Researcher: The surface this antibody Fv covers is mostly strands, with adjoining loops, on the large ribosomal subunit protein bL21c.

The target reads: MLYAIIEADGKQMWIEPGKYYDVNYIPGEPGDYIQFNKVLVLRQENDIYVGKPCIQSIIIKAKILKHLKSKKITVFKIKPKKNSRKKQGHRQKLTRLLIEEFYNQI

The starting Fv reads: VH: QVQLVQSGAEVKKPGSSVKVSCKASGYTYTFSSMSWVRQAPGQGLEYLGYIYFSNDYANYNDKFKGRVTITADKSTSTAYMELSSLRSEDTAVYYCARPKGRWLGIGLAVWGQGTMVTVSS VL: DVVMTQSPLSLPVTLGQPASISCRSSQSLLDSNGNNWLYWFQQRPGQSPRRLIYKASNRDSGVPDRFSGSGSGTDFTLKISRVEAEDVGVYYCMQDFPSPATFGQGTKLEIK

Predicted complex (target, then binder):
Amino acid sequence: MLYAIIEADGKQMWIEPGKYYDVNYIPGEPGDYIQFNKVLVLRQENDIYVGKPCIQSIIIKAKILKHLKSKKITVFKIKPKKNSRKKQGHRQKLTRLLIEEFYNQI
Amino acid sequence: QVQLVQSGAEVKKPGSSVKVSCKASGYTYTFSSMSWVRQAPGQGLEYLGYIYFSNDYANYNDKFKGRVTITADKSTSTAYMELSSLRSEDTAVYYCARPKGRWLGIGLAVWGQGTMVTVSS
Amino acid sequence: DVVMTQSPLSLPVTLGQPASISCRSSQSLLDSNGNNWLYWFQQRPGQSPRRLIYKASNRDSGVPDRFSGSGSGTDFTLKISRVEAEDVGVYYCMQDFPSPATFGQGTKLEIK
Repeated sequence: MLYAIIEADGKQMWIEPGKYYDVNYIPGEPGDYIQFNKVLVLRQENDIYVGKPCIQSIIIKAKILKHLKSKKITVFKIKPKKNSRKKQGHRQKLTRLLIEEFYNQI
Repeated sequence: QVQLVQSGAEVKKPGSSVKVSCKASGYTYTFSSMSWVRQAPGQGLEYLGYIYFSNDYANYNDKFKGRVTITADKSTSTAYMELSSLRSEDTAVYYCARPKGRWLGIGLAVWGQGTMVTVSS
Repeated sequence: DVVMTQSPLSLPVTLGQPASISCRSSQSLLDSNGNNWLYWFQQRPGQSPRRLIYKASNRDSGVPDRFSGSGSGTDFTLKISRVEAEDVGVYYCMQDFPSPATFGQGTKLEIK
């Protein structure tokens, strides 16, 4: 069993090689490579390594697959000087990443 | 320590397929990867792709898109590379290679003996 | 794909003299942590490749200390301080950052 827990955008994410995940938008073109180096936990077989706070020896390589928007949500804003309500549609920009490789730097 | 032992030489006709095996003898890690590399006679090395034993995720060089399939059997520590729609240009020695120790990347630290695949009519 | 360019492609060397092989990548191999994802392999006649150097400058165990790697970014060098007869063969550089992994064309080292 091989997985890691990384920190991205202040959130912890469980990742595995060959799986894709949607994260907050990252500038770049489909096919571009990015790396994550904030690795909090790594599991290799029966061994679990926990960072203090990060495991410095591990880099995660990911590829941008596409950019997309999340499902539409409605945001209400109420202005204090009037009983008015402002209705806004919001769709967060996301980037789909394929996790390709875990690199050991030791 | 770890040795990679590959299946024997193959002679194939154009249009057929070949499946080469690579068995790790000695110690093996299921979180590790296995890569495949080929070398045409008198030519350089060419990377085909890899597989992770832990979850069977395979990644391929786009040059071989649709013709290469890499699989693994972690219970026997054996990886397989199958190349279909063979052409004479696929005549080469096919190597498996893997990282050593707890290294996570492809690394290519340990190499099999190679398997000669000859494609001729 | 990252193109790896070796020079020279043929390297005749007098026994006991130094040898130097250059490898240039089409993009930087230096990661955000300061590692260079560049490897050197030796292939003796009739044998499988053997890794000599990982991450640009780290010698694998069992590799003689006459072999050394250096360089960073896009320019890398393998040096043999004193060539011996068993050093005859073809030497390849390789990168694995980004995918797919790619090799240089090879440098054939011969004793003249």

Modeller: Every structure here is predicted, and every verdict on binding is computed from those structures rather than measured. Numbering runs sequentially along each chain, not by an antibody scheme. Each candidate is compared with the incumbent, the best design so far.

Researcher: What does heavy-chain Tyr57Val do?

Modeller: It gives a large predicted loss. This CDR-H2 tyrosine rests against target Pro17 and Gly18. Valine may be too short to substitute, but its placement is too uncertain to tell.

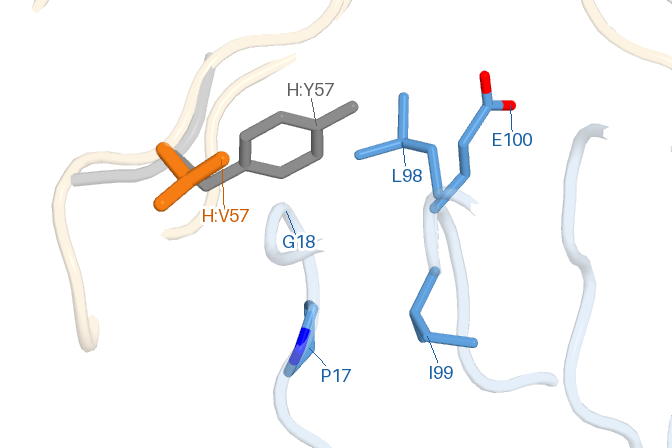
Heavy-chain Tyr57Val near target Pro17 and Gly18, with the old side chain gray, the new orange and target residues blue. In every panel, a dashed line is a polar contact in that particular model; the text goes by what most predictions agree on, which may be fewer bonds.

Researcher: And heavy-chain Arg102Lys, in CDR-H3?

Modeller: The calculation is essentially indifferent, so the incumbent stays. Lysine preserves the salt bridge to target Asp47 and the hydrogen bond to target Tyr49, suggesting that either positive side chain serves.

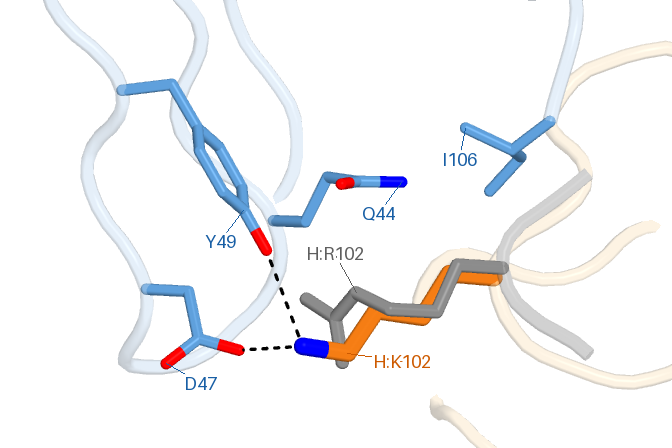
Heavy-chain Arg102Lys with target Gln44, Asp47 and Tyr49.

Researcher: How does light-chain Asp96His fare?

Modeller: It is strongly favored by the calculation and becomes the incumbent. In CDR-L3, aspartate makes a backbone hydrogen bond to target Tyr103. Histidine lies against that tyrosine, and its backbone bonds to target Lys61. Removing a negative charge near target Glu101 plausibly contributes.

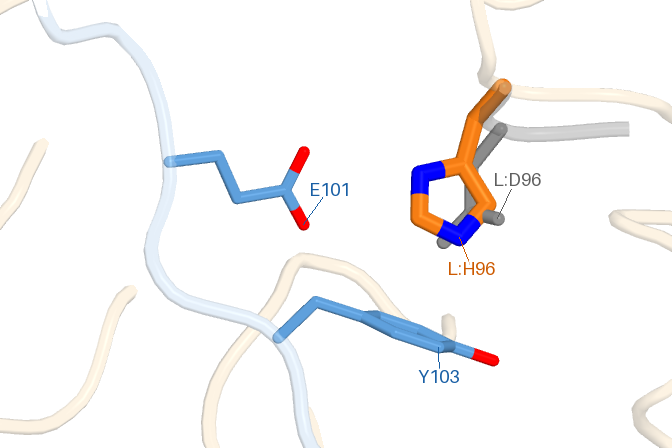
Light-chain Asp96His beside target Glu101 and Tyr103.

Researcher: What about heavy-chain Gly105Phe?

Modeller: It is predicted to destabilize the complex severely. Phenylalanine touches target Asn104, but the glycine's backbone hydrogen bond with target Phe102 disappears. CDR-H3 probably cannot approach that strand as closely with a bulky side chain here.

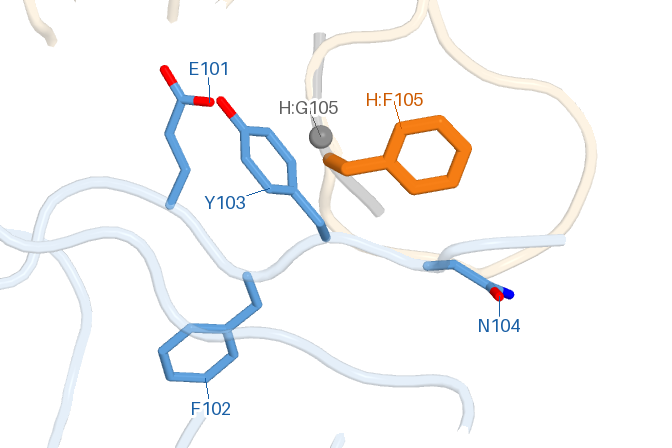
Heavy-chain Gly105Phe with target Phe102 and Asn104.

Researcher: And next door, heavy-chain Leu104Arg?

Modeller: That is expected to hurt badly. Leucine nestles among target Leu2, Leu42 and Phe102, whereas arginine finds no lasting contact. This hydrophobic patch seems to need nonpolar bulk.

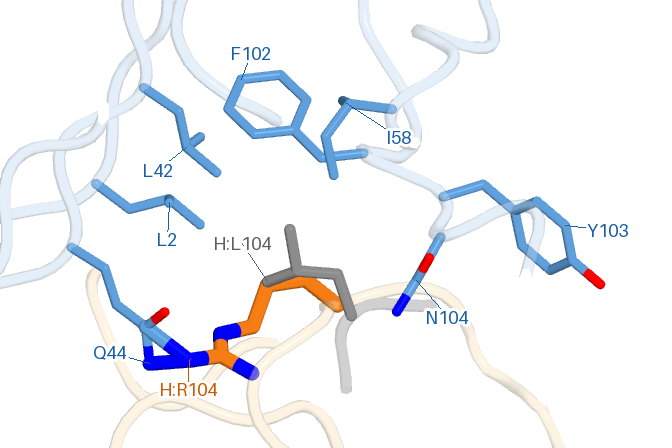
Heavy-chain Leu104Arg near target Leu2, Leu42 and Phe102.

Researcher: What comes of heavy-chain Ser33Phe/light-chain Lys55Ser?

Modeller: A predicted gain, and both replacements join the incumbent. Heavy-chain position 33, in CDR-H1, has no consistent target contact before or after. In CDR-L2, lysine lies against target Gln105, while serine only grazes it and target Tyr103. Elsewhere, heavy-chain Leu104 gains a backbone-to-backbone bond with target Asn104. The benefit may be indirect, and neither replacement can be credited alone.

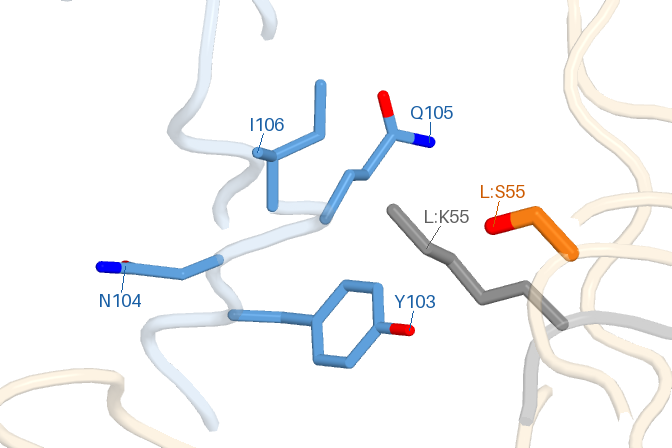
Light-chain Lys55Ser beside target Tyr103 and Gln105.

Researcher: What happens with heavy-chain Ile106Pro?

Modeller: The calculation strongly disfavors it. This CDR-H3 isoleucine touches target Glu101 and hydrogen-bonds to it through the backbone; proline contacts target Tyr103 instead. Proline lacks a backbone amide hydrogen, which could explain the missing bond.

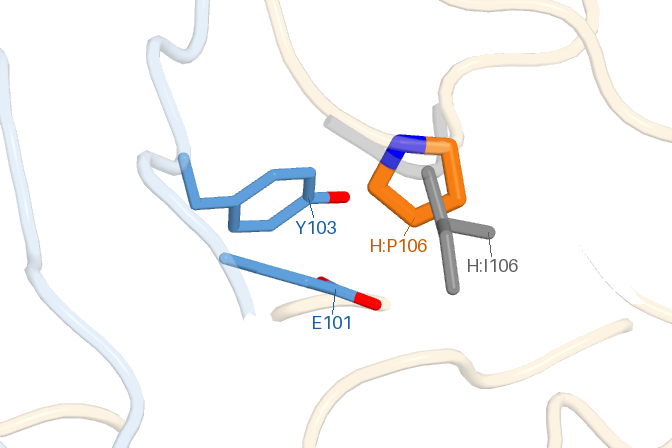
Heavy-chain Ile106Pro with target Glu101 and Tyr103.

Researcher: And heavy-chain Leu104Gly/Ile106Thr together?

Modeller: They bring a large predicted loss. Glycine gives up leucine's packing against target Leu2, Gln44 and Phe102, while threonine trades target Glu101 for Tyr103 and Asn104. Heavy-chain Gly105 also loses its backbone bond. Uncovering the hydrophobic patch may matter, but the replacements' effects cannot be separated.

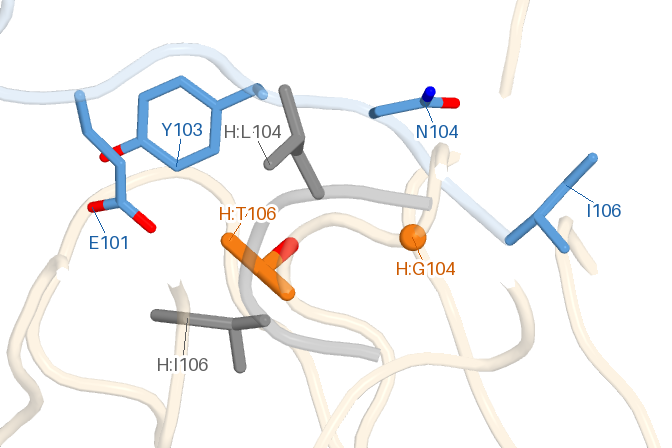
Heavy-chain Leu104Gly/Ile106Thr near target Glu101, Tyr103 and Asn104, with the old binder overlaid on the new pose.

Researcher: Back in CDR-L3, what does light-chain Ser99Tyr do?

Modeller: It is expected to hurt considerably. Both residues touch target Tyr33, but only serine hydrogen-bonds to target Lys61 and Glu100. Tyrosine presumably holds its hydroxyl too far out for those charged partners.

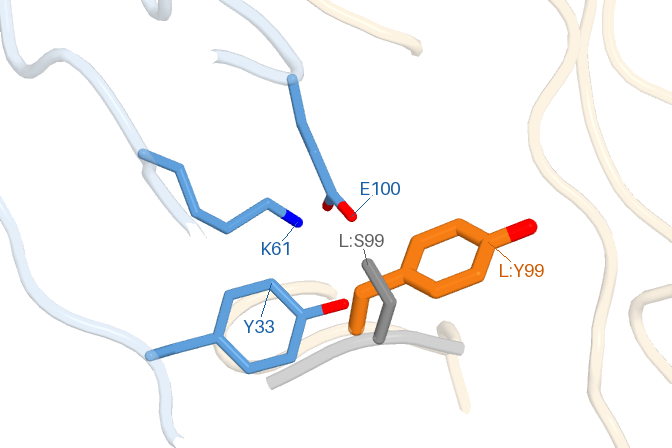
Light-chain Ser99Tyr with target Tyr33, Lys61 and Glu100.

Researcher: How about light-chain His96Trp?

Modeller: This candidate is heavily disfavored by the calculation. Tryptophan still bonds to target Glu101 and touches target Tyr103, but loses the backbone bond to target Lys61. Heavy-chain Ile106 also lets go of target Glu101, suggesting that the larger ring crowds the site.

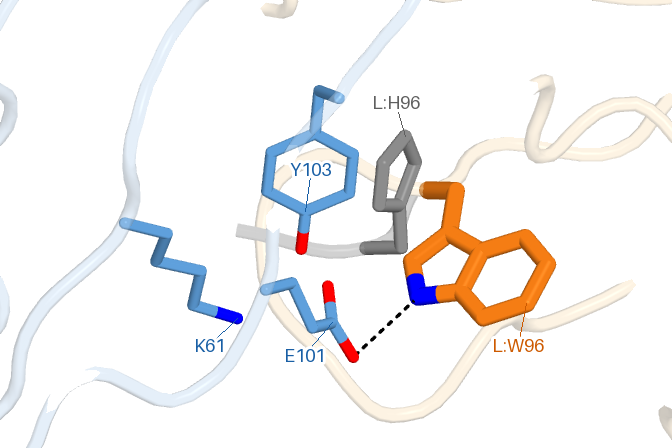
Light-chain His96Trp among target Lys61, Glu101 and Tyr103.

Researcher: And the framework replacement light-chain Tyr54Phe?

Modeller: It is predicted to be about neutral and is not kept. Tyrosine merely brushes target Ile106, while phenylalanine settles against target Gln105 and Ile106. Extra packing at the target's tail apparently adds little.

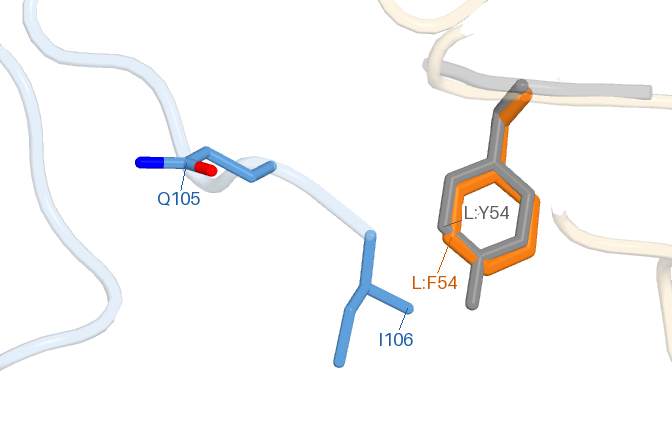
Light-chain Tyr54Phe beside target Gln105 and Ile106.

Researcher: What follows from heavy-chain Tyr57Arg?

Modeller: It is predicted to destabilize the complex greatly. Arginine forms a salt bridge with target Glu101 but abandons tyrosine's contacts with target Pro17, Gly18 and Glu100. The pose shifts, and heavy-chain Tyr50 and Tyr52 lose hydrogen bonds to the target backbone. Taken with valine, this suggests that the aromatic ring helps seat CDR-H2.

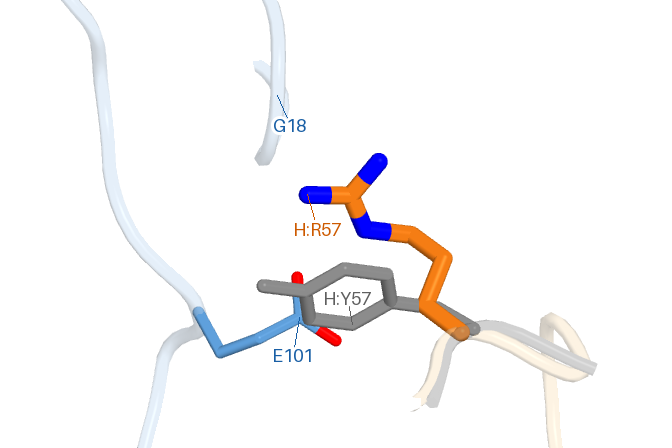
Heavy-chain Tyr57Arg near target Gly18 and Glu101, with the old binder overlaid on the new pose.

Researcher: Where does light-chain His96Phe land?

Modeller: At a large predicted loss. Phenylalanine lies against target Glu101 and Tyr103 without histidine's hydrogen bonds to target Lys61 and Glu101. A ring alone seems insufficient among these charged neighbors.

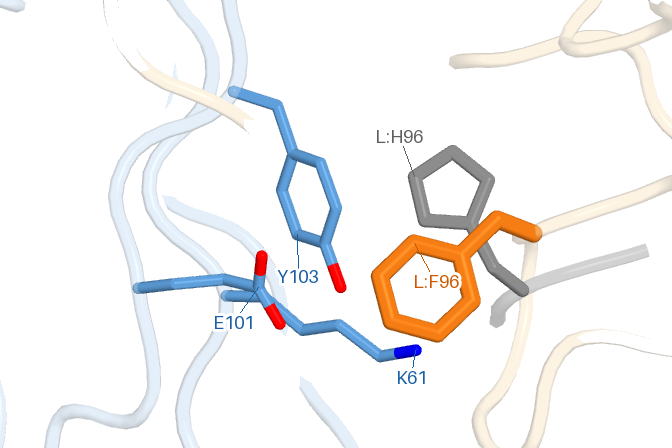
Light-chain His96Phe among target Lys61, Glu101 and Tyr103.

Researcher: And heavy-chain Phe31Asp, in CDR-H1?

Modeller: It is expected to help, and this candidate becomes the incumbent. The phenylalanine has no persistent contact by this stage. Aspartate touches target Met1 and bonds to its backbone, while its own backbone bonds to target Glu45. Heavy-chain Tyr29 and Thr30 also gain contacts with that glutamate. Together these apparently outweigh the nearby like charges and some lost CDR-H2 contacts.

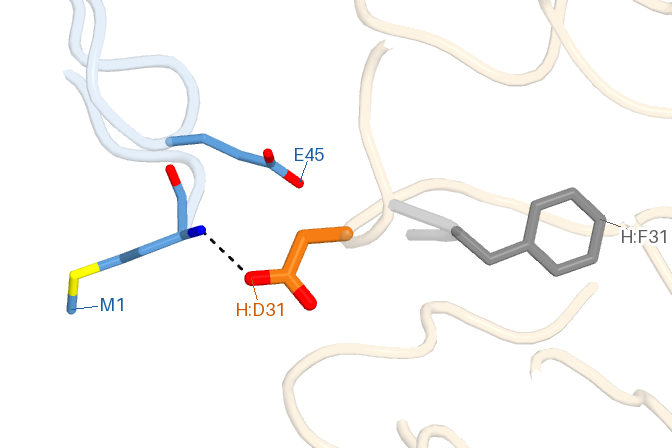
Heavy-chain Phe31Asp near target Met1 and Glu45, with the old binder overlaid on the new pose.

Researcher: What is the effect of heavy-chain Ile106Arg?

Modeller: The calculation sharply disfavors it. Arginine exchanges the backbone bond to target Glu101 for a salt bridge and reaches target Tyr103 and Asn104. The binder shifts, and CDR-H1 loses contacts with target Met1, Gln44 and Glu45. Proline and threonine also lack that backbone bond, so it may help set the pose.

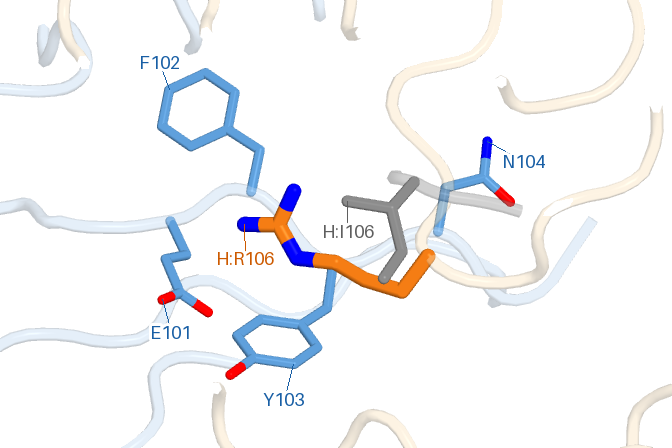
Heavy-chain Ile106Arg near target Glu101, Tyr103 and Asn104, with the old binder overlaid on the new pose.

Researcher: How does heavy-chain Trp103Leu/light-chain Ser99Thr compare?

Modeller: The pair is predicted to destabilize the complex substantially. In CDR-H3, tryptophan rests on target Tyr103 and Asn104, whereas leucine engages target Gln44 and Tyr49. Threonine keeps serine's bond to target Lys61 but loses target Glu100 and Tyr33. Either replacement, or both, could be responsible.

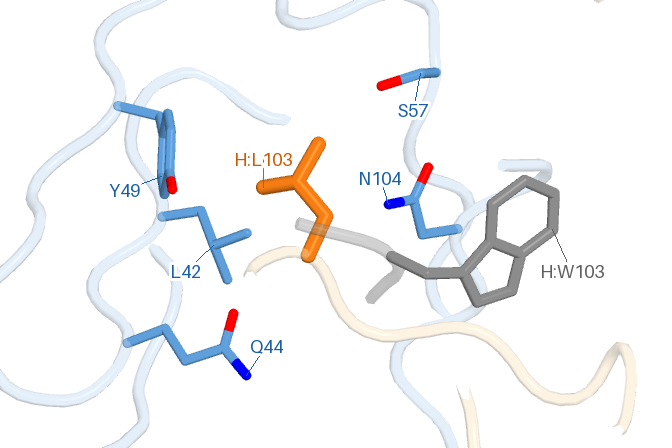
Heavy-chain Trp103Leu near target Gln44, Tyr49 and Asn104, with the old binder overlaid on the new pose.

Researcher: And light-chain His96Asn?

Modeller: No appreciable change is predicted, so histidine stays. Asparagine gives up packing against target Tyr103 but still hydrogen-bonds to target Lys61 and Glu101. Across the variants here, modest size and polarity without negative charge appear more important than a ring.

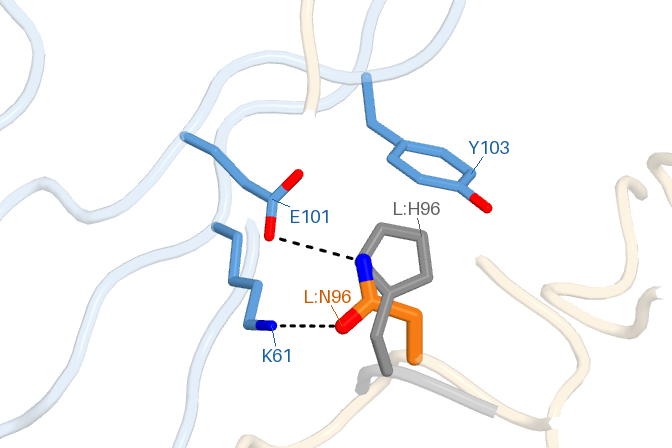
Light-chain His96Asn among target Lys61, Glu101 and Tyr103.

Researcher: Which candidate is best overall?

Modeller: The one carrying heavy-chain Phe31Asp/Ser33Phe and light-chain Lys55Ser/Asp96His. It shows a large predicted gain over the start, with a confidently modelled interface.

Its sequence is: VH: QVQLVQSGAEVKKPGSSVKVSCKASGYTYTDSFMSWVRQAPGQGLEYLGYIYFSNDYANYNDKFKGRVTITADKSTSTAYMELSSLRSEDTAVYYCARPKGRWLGIGLAVWGQGTMVTVSS VL: DVVMTQSPLSLPVTLGQPASISCRSSQSLLDSNGNNWLYWFQQRPGQSPRRLIYSASNRDSGVPDRFSGSGSGTDFTLKISRVEAEDVGVYYCMQHFPSPATFGQGTKLEIK

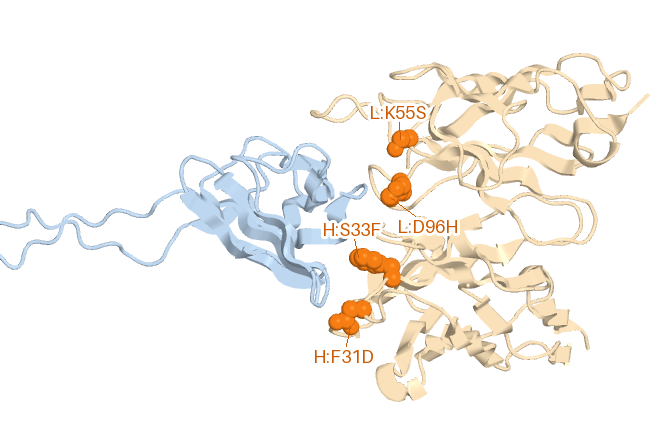
The final complex, with the target pale blue, the binder pale orange and side chains that differ from the start as orange spheres.

Researcher: So what does this target want from a binder?

Modeller: The predictions favor a CDR-H3 lying close along the target from Glu101 to Asn104. Heavy-chain Leu104 covers the hydrophobic patch, tiny Gly105 and nonpolar Ile106 supply backbone hydrogen bonds, and arginine or lysine at heavy-chain position 102 meets target Asp47. Heavy-chain Trp103 may be worth keeping, though no candidate isolates it.

Around target Lys61, Glu100 and Glu101, they favor compact hydrogen-bonding residues: histidine or asparagine at light-chain position 96, and serine at 99. At the edges, they prefer heavy-chain Tyr57 against target Gly18 and heavy-chain Asp31 by target Met1.

They disfavor an acid or a large hydrophobic ring at light-chain position 96, bulk at heavy-chain 105 or light-chain 99, and arginine at heavy-chain 57, 104 or 106. A new salt bridge to target Glu101 is not expected to pay when it comes with a shifted pose and broken contacts elsewhere.